# Meeting a Tryptophan: Binder Edits Against a Bacillus Protein

Let's begin with a tryptophan. It sits in a loop on the target's surface, a broad aromatic side chain beside a run of exposed strands and a greasy helix, and a binder here has to deal with all three. The target is molybdopterin-guanine dinucleotide biosynthesis protein B from Bacillus, possibly just one domain of it.

Target sequence: MVKPVVFQACGFQNSGKTLLVTNLLSSLSKSGFTTVTIKHHGHGGKPDLPVEKDSSRHITAGAAATLVEGDGRVIIHGENASWPLSKKIQFMSLFEPDFIIVEGHKHENYPKAILIRTEEDLFLLKQLQEVKVILFHEELEGHSELAGLTIPCFPARGHEGVQWITRFLKENAHS

Our binder is a 78-residue miniprotein, and this is where it starts.

Starting binder: DEDKAISLEFSDDGEPILEIGRDVLKEMIKKNREKVERILKQFLKLLAEEIGKHPNARFLFDKDDFVIVIEFSFEDEN

Predicted starting complex, target first:
Amino acid sequence: MVKPVVFQACGFQNSGKTLLVTNLLSSLSKSGFTTVTIKHHGHGGKPDLPVEKDSSRHITAGAAATLVEGDGRVIIHGENASWPLSKKIQFMSLFEPDFIIVEGHKHENYPKAILIRTEEDLFLLKQLQEVKVILFHEELEGHSELAGLTIPCFPARGHEGVQWITRFLKENAHS
Amino acid sequence: DEDKAISLEFSDDGEPILEIGRDVLKEMIKKNREKVERILKQFLKLLAEEIGKHPNARFLFDKDDFVIVIEFSFEDEN
Repeated sequence: MVKPVVFQACGFQNSGKTLLVTNLLSSLSKSGFTTVTIKHHGHGGKPDLPVEKDSSRHITAGAAATLVEGDGRVIIHGENASWPLSKKIQFMSLFEPDFIIVEGHKHENYPKAILIRTEEDLFLLKQLQEVKVILFHEELEGHSELAGLTIPCFPARGHEGVQWITRFLKENAHS
Repeated sequence: DEDKAISLEFSDDGEPILEIGRDVLKEMIKKNREKVERILKQFLKLLAEEIGKHPNARFLFDKDDFVIVIEFSFEDEN
């Protein structure tokens, strides 16, 4: 079995992580690759339960899990589970994707993109490992700390960053 | 594009959500129904291990219309 390539999209709240992941999924899908995602919601946030519809079924197995099926999709919502990232990756690898895109988990050591909003976020560059690309918001355009790096830097707005990451991932794919 | 996505989300409170979008799920079932069942059973098994229970699951797929019926429960381990 070929192992999927794992890549992280990291940054503080409102840095554009979700949009980056969405754009990467679109770009990789257009290139014929299969990709799955792993997300980590911040403290205090919970995923919403699916909205019930006429054709939907809710199956509750006590407090442990709920399943909703409708319109040809499956959503299983579990409770009281805590998995390290390695376990999440091991499970999602069962889908045999080409790529696993991880939103968050910034202190893990997989290849990653970091989104930087303001000067206050720059300390992440010193703390995080395996940073392959930096996407910066316009406040940081031309900033001296970014100009001195050997790591590729692109504006968070636009397509250059997504295009670079897509190419990086394709070059690392086992085919 | 929710219909083409497969995602696993976790909250800080440890509430996982596995979602398989409609188009992807249909394609997976058409290609290998048993594989889809194994993956879903494995997810349920991993959830059950967190609470010391054993999952029971049965899957029914309608051939003519794409409808999935999943029956499952968690029971105490002996």

Everything here, structures and outcomes alike, is computed, not measured; whether any of these designs binds in reality is unknown.

The tryptophan is the target's Trp83. In the starting model, the binder lines two strands up with the target's strands around Thr37 to His41 and Val74 to Gly78. Its second helix covers Phe91, Leu94 and Phe95, and its fourth strand lies near Ala64 and Leu67. Each candidate edits the parent, meaning the best design so far, and replaces it only if predicted to bind better.

## Around Asp71 and Lys87

The first candidate is Ile20→Val + Arg22→Phe, in the binder's second strand and first helix. In simulations of the complex, it is predicted to bind less favorably than the parent. Val20 keeps its backbone pairing with the target's Val74 but no longer touches Phe95. Arg22 had hydrogen-bonded to the backbone of Asp71; Phe22 rests on Glu69 and Gly72 instead. Losing a positive charge beside acidic Asp71 may hurt, though the pair can't be separated.

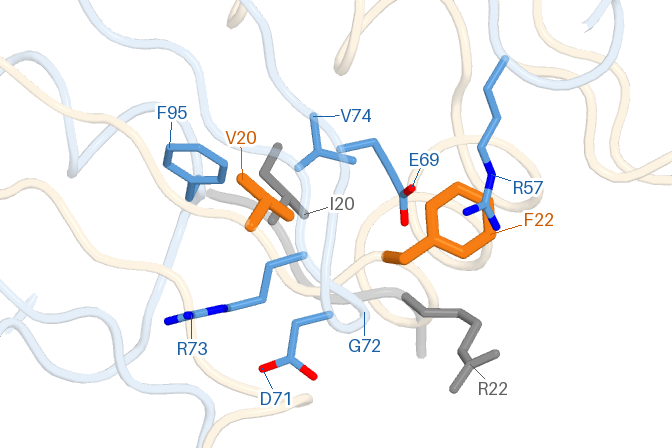
Ile20→Val + Arg22→Phe near the target's Asp71, Gly72, Val74 and Phe95, with the old side chains gray, the new ones orange and the target's residues blue. Only one of the repeated predictions is pictured each time, with dashes for its possible hydrogen bonds; the text counts only contacts that most of the models share.

Next, Glu50→Asn, on the second helix. For this candidate, we'd expect binding to be far weaker than the parent's. Glu50 forms a salt bridge with the target's Lys87 and lies against Ala81. With Asn50, the model finds no pose we can trust. A likely reason is charge: asparagine is neutral and can't replace that salt bridge.

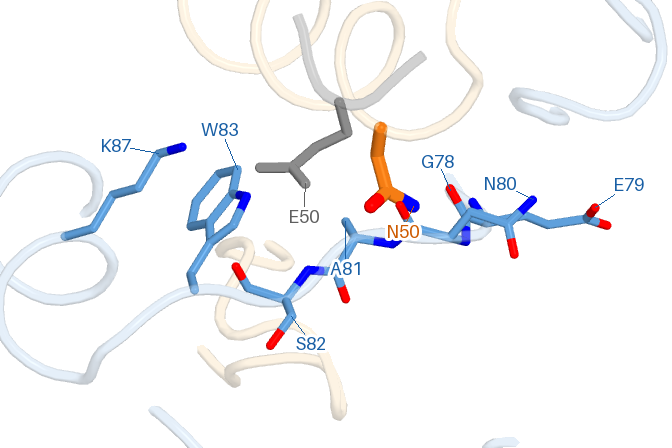
Glu50→Asn, laid onto the earlier design's pose, near the target's Ala81, Trp83 and Lys87.

## The fourth strand, by Leu67 and Ala64

Now Ile70→Val, on the binder's fourth strand. Predicted consequence: binding about level with the parent's. Ile70 touches the target's Leu67 and Val74, while the shorter Val70 makes no lasting contact. The inference is that those touches contribute little in this setting.

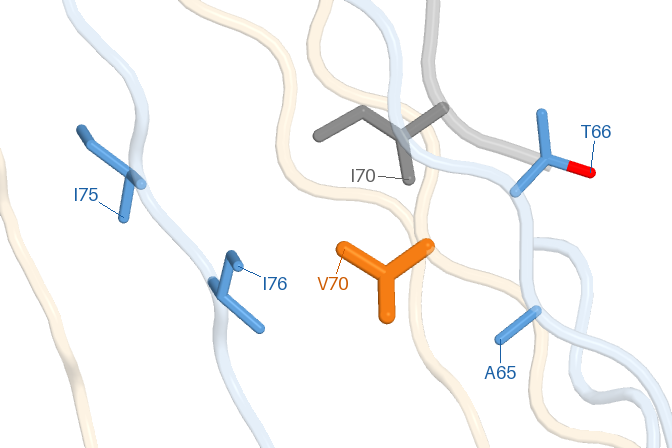
Ile70→Val, with the old binder laid onto the new pose, near the target's Ala65, Thr66, Ile75 and Ile76.

Two residues along comes Phe72→Trp. In simulations with the target, this candidate is predicted to bind about as favorably as the parent. Phe72 leans on Ile59 and Leu67; Trp72 moves over to Ala64. Elsewhere, the binder's Glu9, Glu15 and Gln42 each lose a contact, with His41, His77 and Phe91 respectively. Both side chains are large and aromatic, which may be why the swap is tolerated.

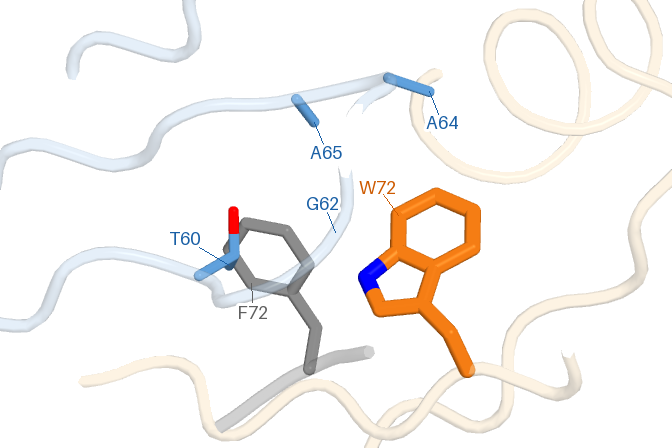
Phe72→Trp, with the old binder laid onto the new pose, near the target's Thr60, Gly62, Ala64 and Ala65.

## The paired strands, from Thr37 to Gly78

On the first strand, the candidate is Leu8→Ser. We'd expect its binding to be far weaker than the parent's. Leu8 pairs through its backbone with the target's Thr37 and Lys39, while its side chain covers Trp83, Lys88 and Met92. Ser8 comes with no dependable pose. Serine is small and polar, so it probably can't fill that greasy spot.

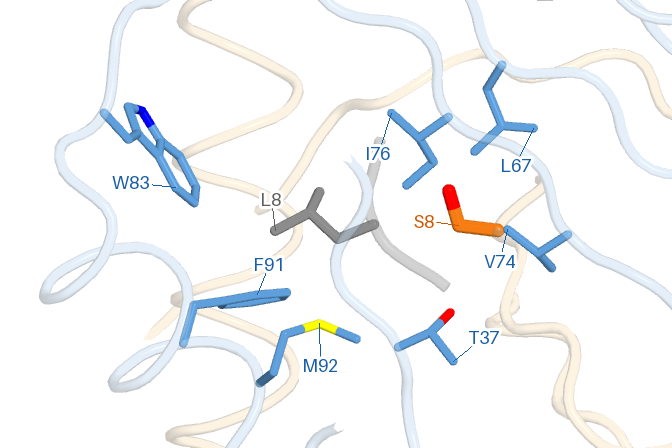
Leu8→Ser, laid onto the earlier design's pose, near the target's Thr37, Trp83 and Met92.

Then Phe10→His + Ile17→Val, across the first two strands. The predicted consequence is much weaker binding. Phe10 pairs by backbone with Lys39 and His41 and sets its ring against Ala81, Trp83 and Lys88; Ile17 sits on Pro47 and His77. The variant's placement is too uncertain to read. Histidine is more polar than phenylalanine, a plausible problem beside Trp83, but the edits came together.

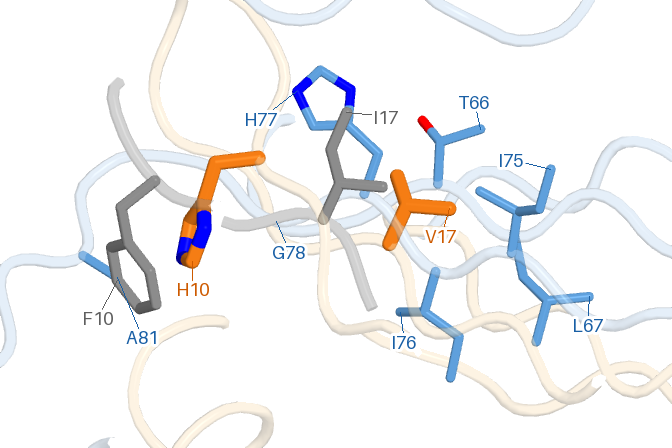
Phe10→His + Ile17→Val, laid onto the earlier design's pose, near the target's Ile76, His77, Gly78 and Ala81.

Back to position 8, with Leu8→Phe + Ile68→Val, the second edit being on the fourth strand. In simulations, this candidate is predicted to bind far less favorably than the parent. Leu8's contacts are as before, and Ile68 touches Glu69 and Val74. Again the model settles on no reliable pose. Phenylalanine may be too bulky where leucine fits, but Val68 could share the blame.

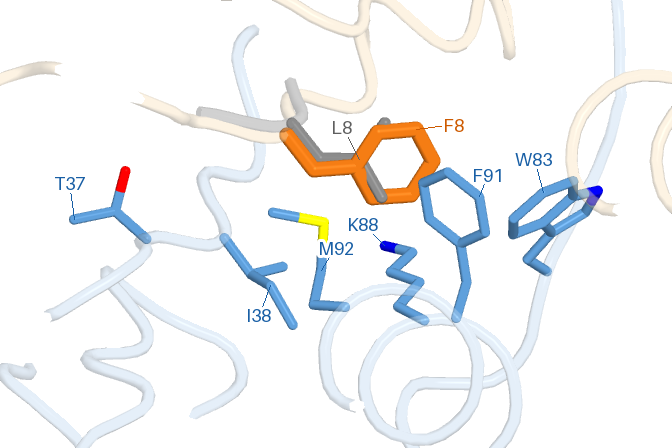
Leu8→Phe near the target's Thr37, Trp83, Lys88 and Met92.

## The second helix and its neighbors

Leu46→Met + Leu47→Ile changes two adjacent residues on the second helix. For this candidate, we'd expect binding to be stronger than the parent's. Met46 keeps Leu46's contacts with Trp83 and Phe91 and adds Lys87; Ile47 stays on Gly78. Nearby, Pro16 now reaches Trp83 and Ile17 reaches His41, while Leu8 loses Trp83 and Phe10 loses Ala81. Methionine's length may help it span more surface, though the two edits aren't tested apart. Both carry forward into a new parent.

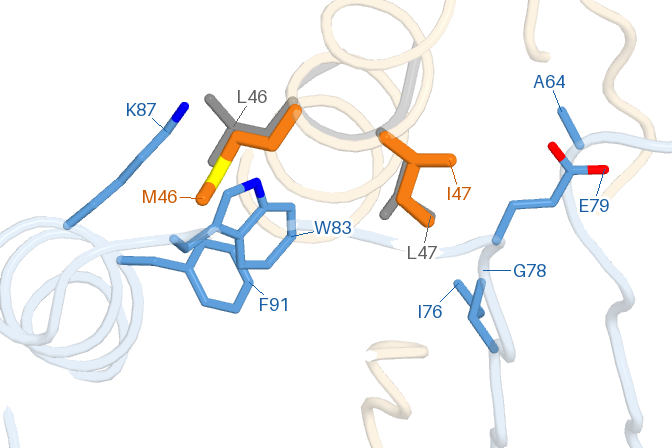
Leu46→Met + Leu47→Ile near the target's Gly78, Trp83, Lys87 and Phe91.

On that parent, we try Phe10→His + Leu18→Met, on the paired strands. Predicted consequence: far weaker binding. Phe10 still lies on Trp83 and Lys88, and Leu18 pairs by backbone with Ile76 while covering Phe91 and Phe95. The variant has no trustworthy pose. This is the second pair containing His10 to fare badly, which fits a need for a greasy ring there without proving it.

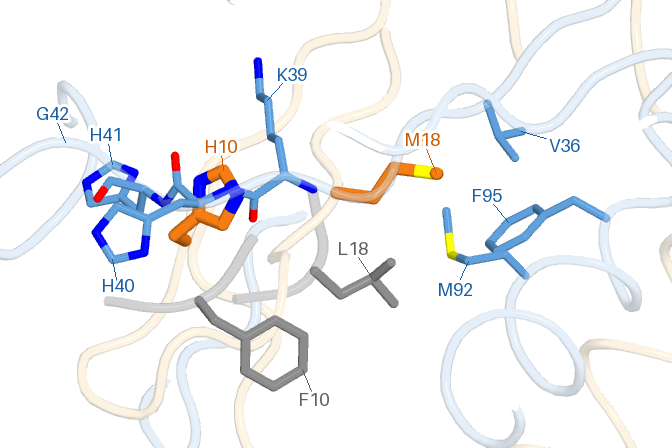
Phe10→His + Leu18→Met, laid onto the earlier design's pose, near the target's Lys39, His41, Met92 and Phe95.

Next comes Ile39→Phe + Phe72→Tyr, joining the second helix and the fourth strand. In simulations, this candidate is predicted to bind far less favorably than the parent. Ile39 nestles among Phe91, Leu94 and Phe95; Phe72 touches Ala65 and Leu67. With no clear pose for the variant, the contacts can't say which edit does the damage.

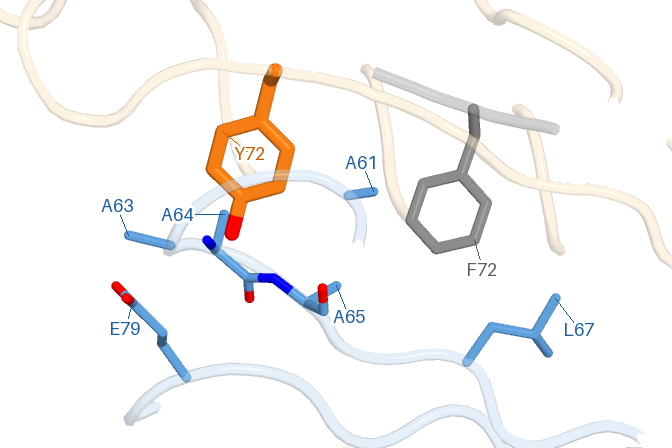
Phe72→Tyr, laid onto the earlier design's pose, near the target's Ala64, Ala65 and Leu67.

Further along the fourth strand is Phe74→Asn. We'd expect this candidate to bind far more weakly than the parent. Phe74 covers the target's Ala64 and Ala65, and Asn74 keeps no stable contact. Farther off, Pro16 and Glu50 lose touches to Trp83, though Leu8 gains one. Polar asparagine likely makes a poor partner for those alanines.

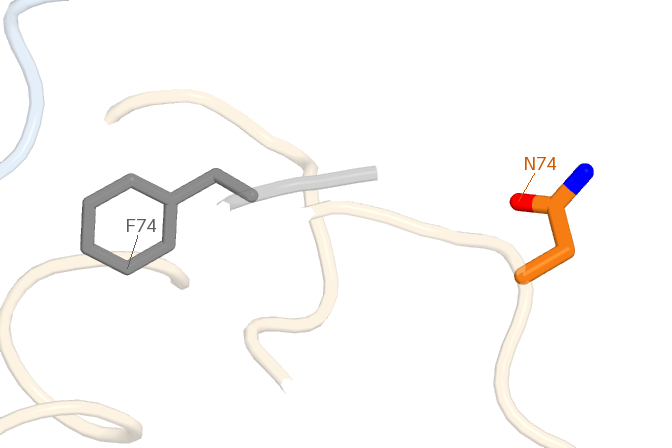
Phe74→Asn, with the old binder laid onto the new pose and no target residue close enough to be drawn.

## From Gly72 across to Phe91

At the start of the fourth strand, the candidate is Phe66→Arg. The predicted consequence is stronger binding. Phe66 only grazes the target's Gly72, whereas Arg66 rests firmly on it. Along the same strand, Val67 gains Val74, and Val69 gains Ile59 and Leu67, while Ile70 gives up Leu67 and Val74. A positive charge may suit this neighborhood, with Glu69 and Asp71 close by, although no salt bridge is modelled. Arg66 joins the parent.

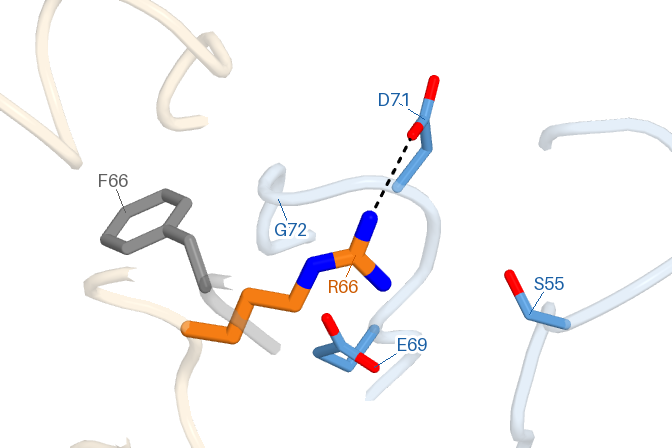
Phe66→Arg near the target's Ser55, Glu69, Asp71 and Gly72.

Over on the first strand, we have Ser7→Thr. In simulations, it is predicted to bind about as favorably as the parent. Ser7 makes only faint contact with Thr37, Lys39 and Met92; Thr7 hydrogen-bonds to Thr37 and settles on Lys39. Meanwhile, the binder's Glu19 loses its salt bridge with the target's Arg73, which may cancel the gain.

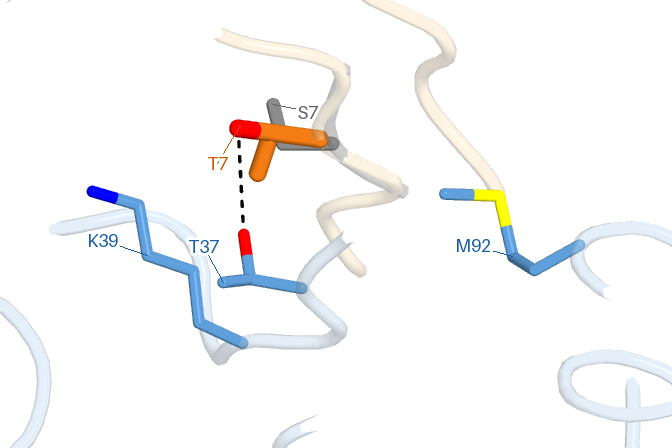
Ser7→Thr near the target's Thr37, Lys39 and Met92.

Back on the second helix is Phe43→Met. For this candidate, we'd expect binding to be far weaker than the parent's. Phe43 touches Ile76, Trp83 and Phe91 at once; Met43 keeps only Phe91. Methionine is greasy too, so the missing piece may be the aromatic ring.

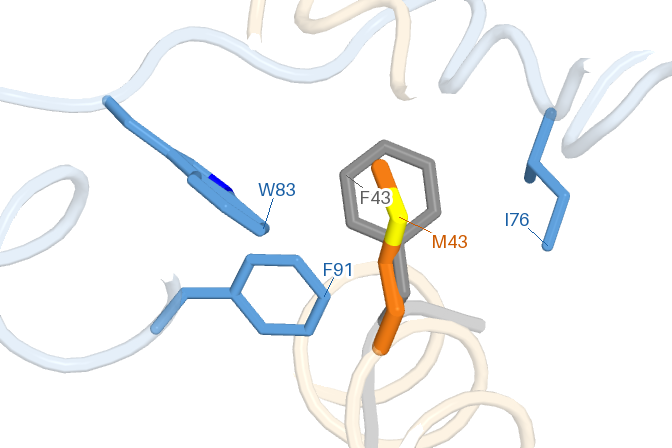
Phe43→Met near the target's Ile76, Trp83 and Phe91.

## The strand beside Val74, and the edges of the site

Val67→Ala trims the fourth strand. Predicted consequence: weaker binding. Val67 sits on the target's Val74, while Ala67 merely brushes Glu69. Val69 and Phe72 lose contacts as well, though Ile70 regains Leu67. Alanine is probably too small to reach what valine covers.

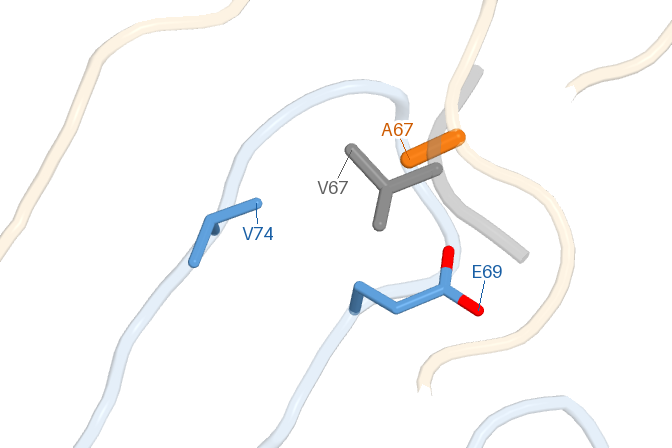
Val67→Ala near the target's Glu69 and Val74.

Ile6→Val + Met46→Tyr edits the first strand and the second helix. In simulations, it is predicted to bind less favorably than the parent. Yet Val6 keeps Val36, Phe95 and the backbone pairing with Thr37, and Tyr46 keeps Trp83, Lys87 and Phe91. What disappears is nearby: Pro16's contact with Trp83 and Glu50's hydrogen bond to it. The contacts at the edited positions don't explain the result.

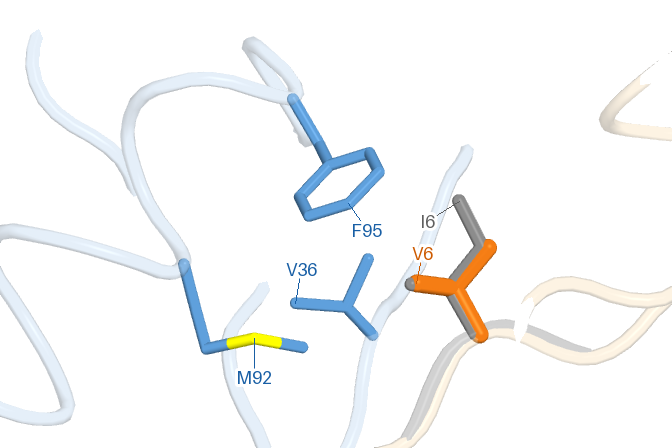
Ile6→Val near the target's Val36, Met92 and Phe95.

Arg22→Ala + Arg66→Leu replaces two arginines at one corner. We'd expect this candidate to bind far more weakly than the parent. Arg22 holds a salt bridge with Asp71 and covers Gly72 and Arg73; Ala22 touches only Arg73. Leu66 barely meets Glu69 and Gly72, and Val67 and Val69 lose their contacts too. Removing two positive charges near acidic residues is a likely cause, but the shares are unknown.

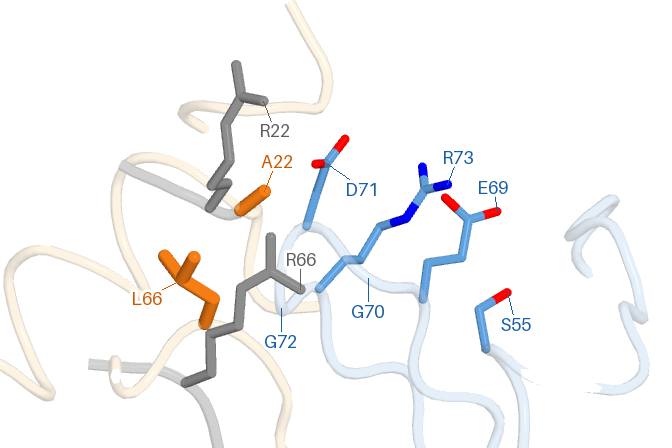
Arg22→Ala + Arg66→Leu near the target's Glu69, Asp71, Gly72 and Arg73.

## The assembled interface

The best design, then, is the starting binder with Leu46→Met, Leu47→Ile and Phe66→Arg, and it is predicted to bind far better than the start.

Final binder: DEDKAISLEFSDDGEPILEIGRDVLKEMIKKNREKVERILKQFLKMIAEEIGKHPNARFLFDKDDRVIVIEFSFEDEN

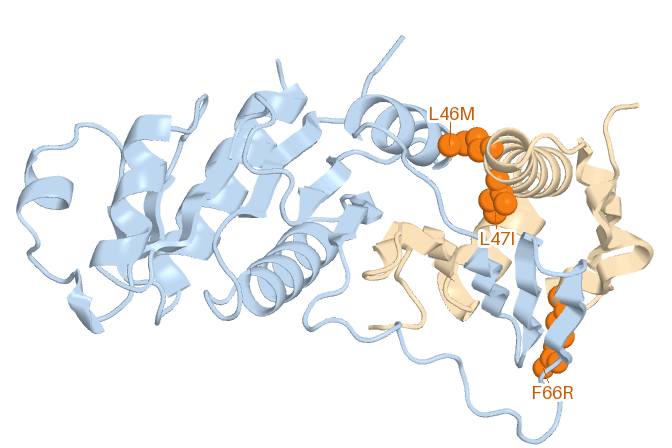
The whole final complex, with the target pale blue, the binder pale orange, and the side chains that differ from the start shown as orange spheres.

## What this target wants from a binder

The predictions favor a greasy, well-fitted center. Around Trp83 and Phe91, keep an aromatic ring at binder position 43, where methionine alone is predicted to cost a lot. Keep leucine at 8: serine fails there in the models, and phenylalanine does too, though in a pair. Phenylalanine at 10 looks valuable, but histidine was only tried alongside other edits. Met46 with Ile47 is favored as a pair.

At the rim, charge matters. Glu50 should stay acidic near Lys87 and Trp83. Near Glu69 and Asp71, arginine is favored at 66, and probably at 22, where both replacements came with a second edit.

On the fourth strand, position 74 wants a greasy side chain against the alanines, and 67 wants at least valine's bulk. Position 70 is forgiving, at least in the starting design, and so is 72 toward tryptophan; tyrosine there remains unresolved.

What to avoid, on these predictions, is a small or polar side chain in the greasy center, or the loss of a charge that faces its opposite.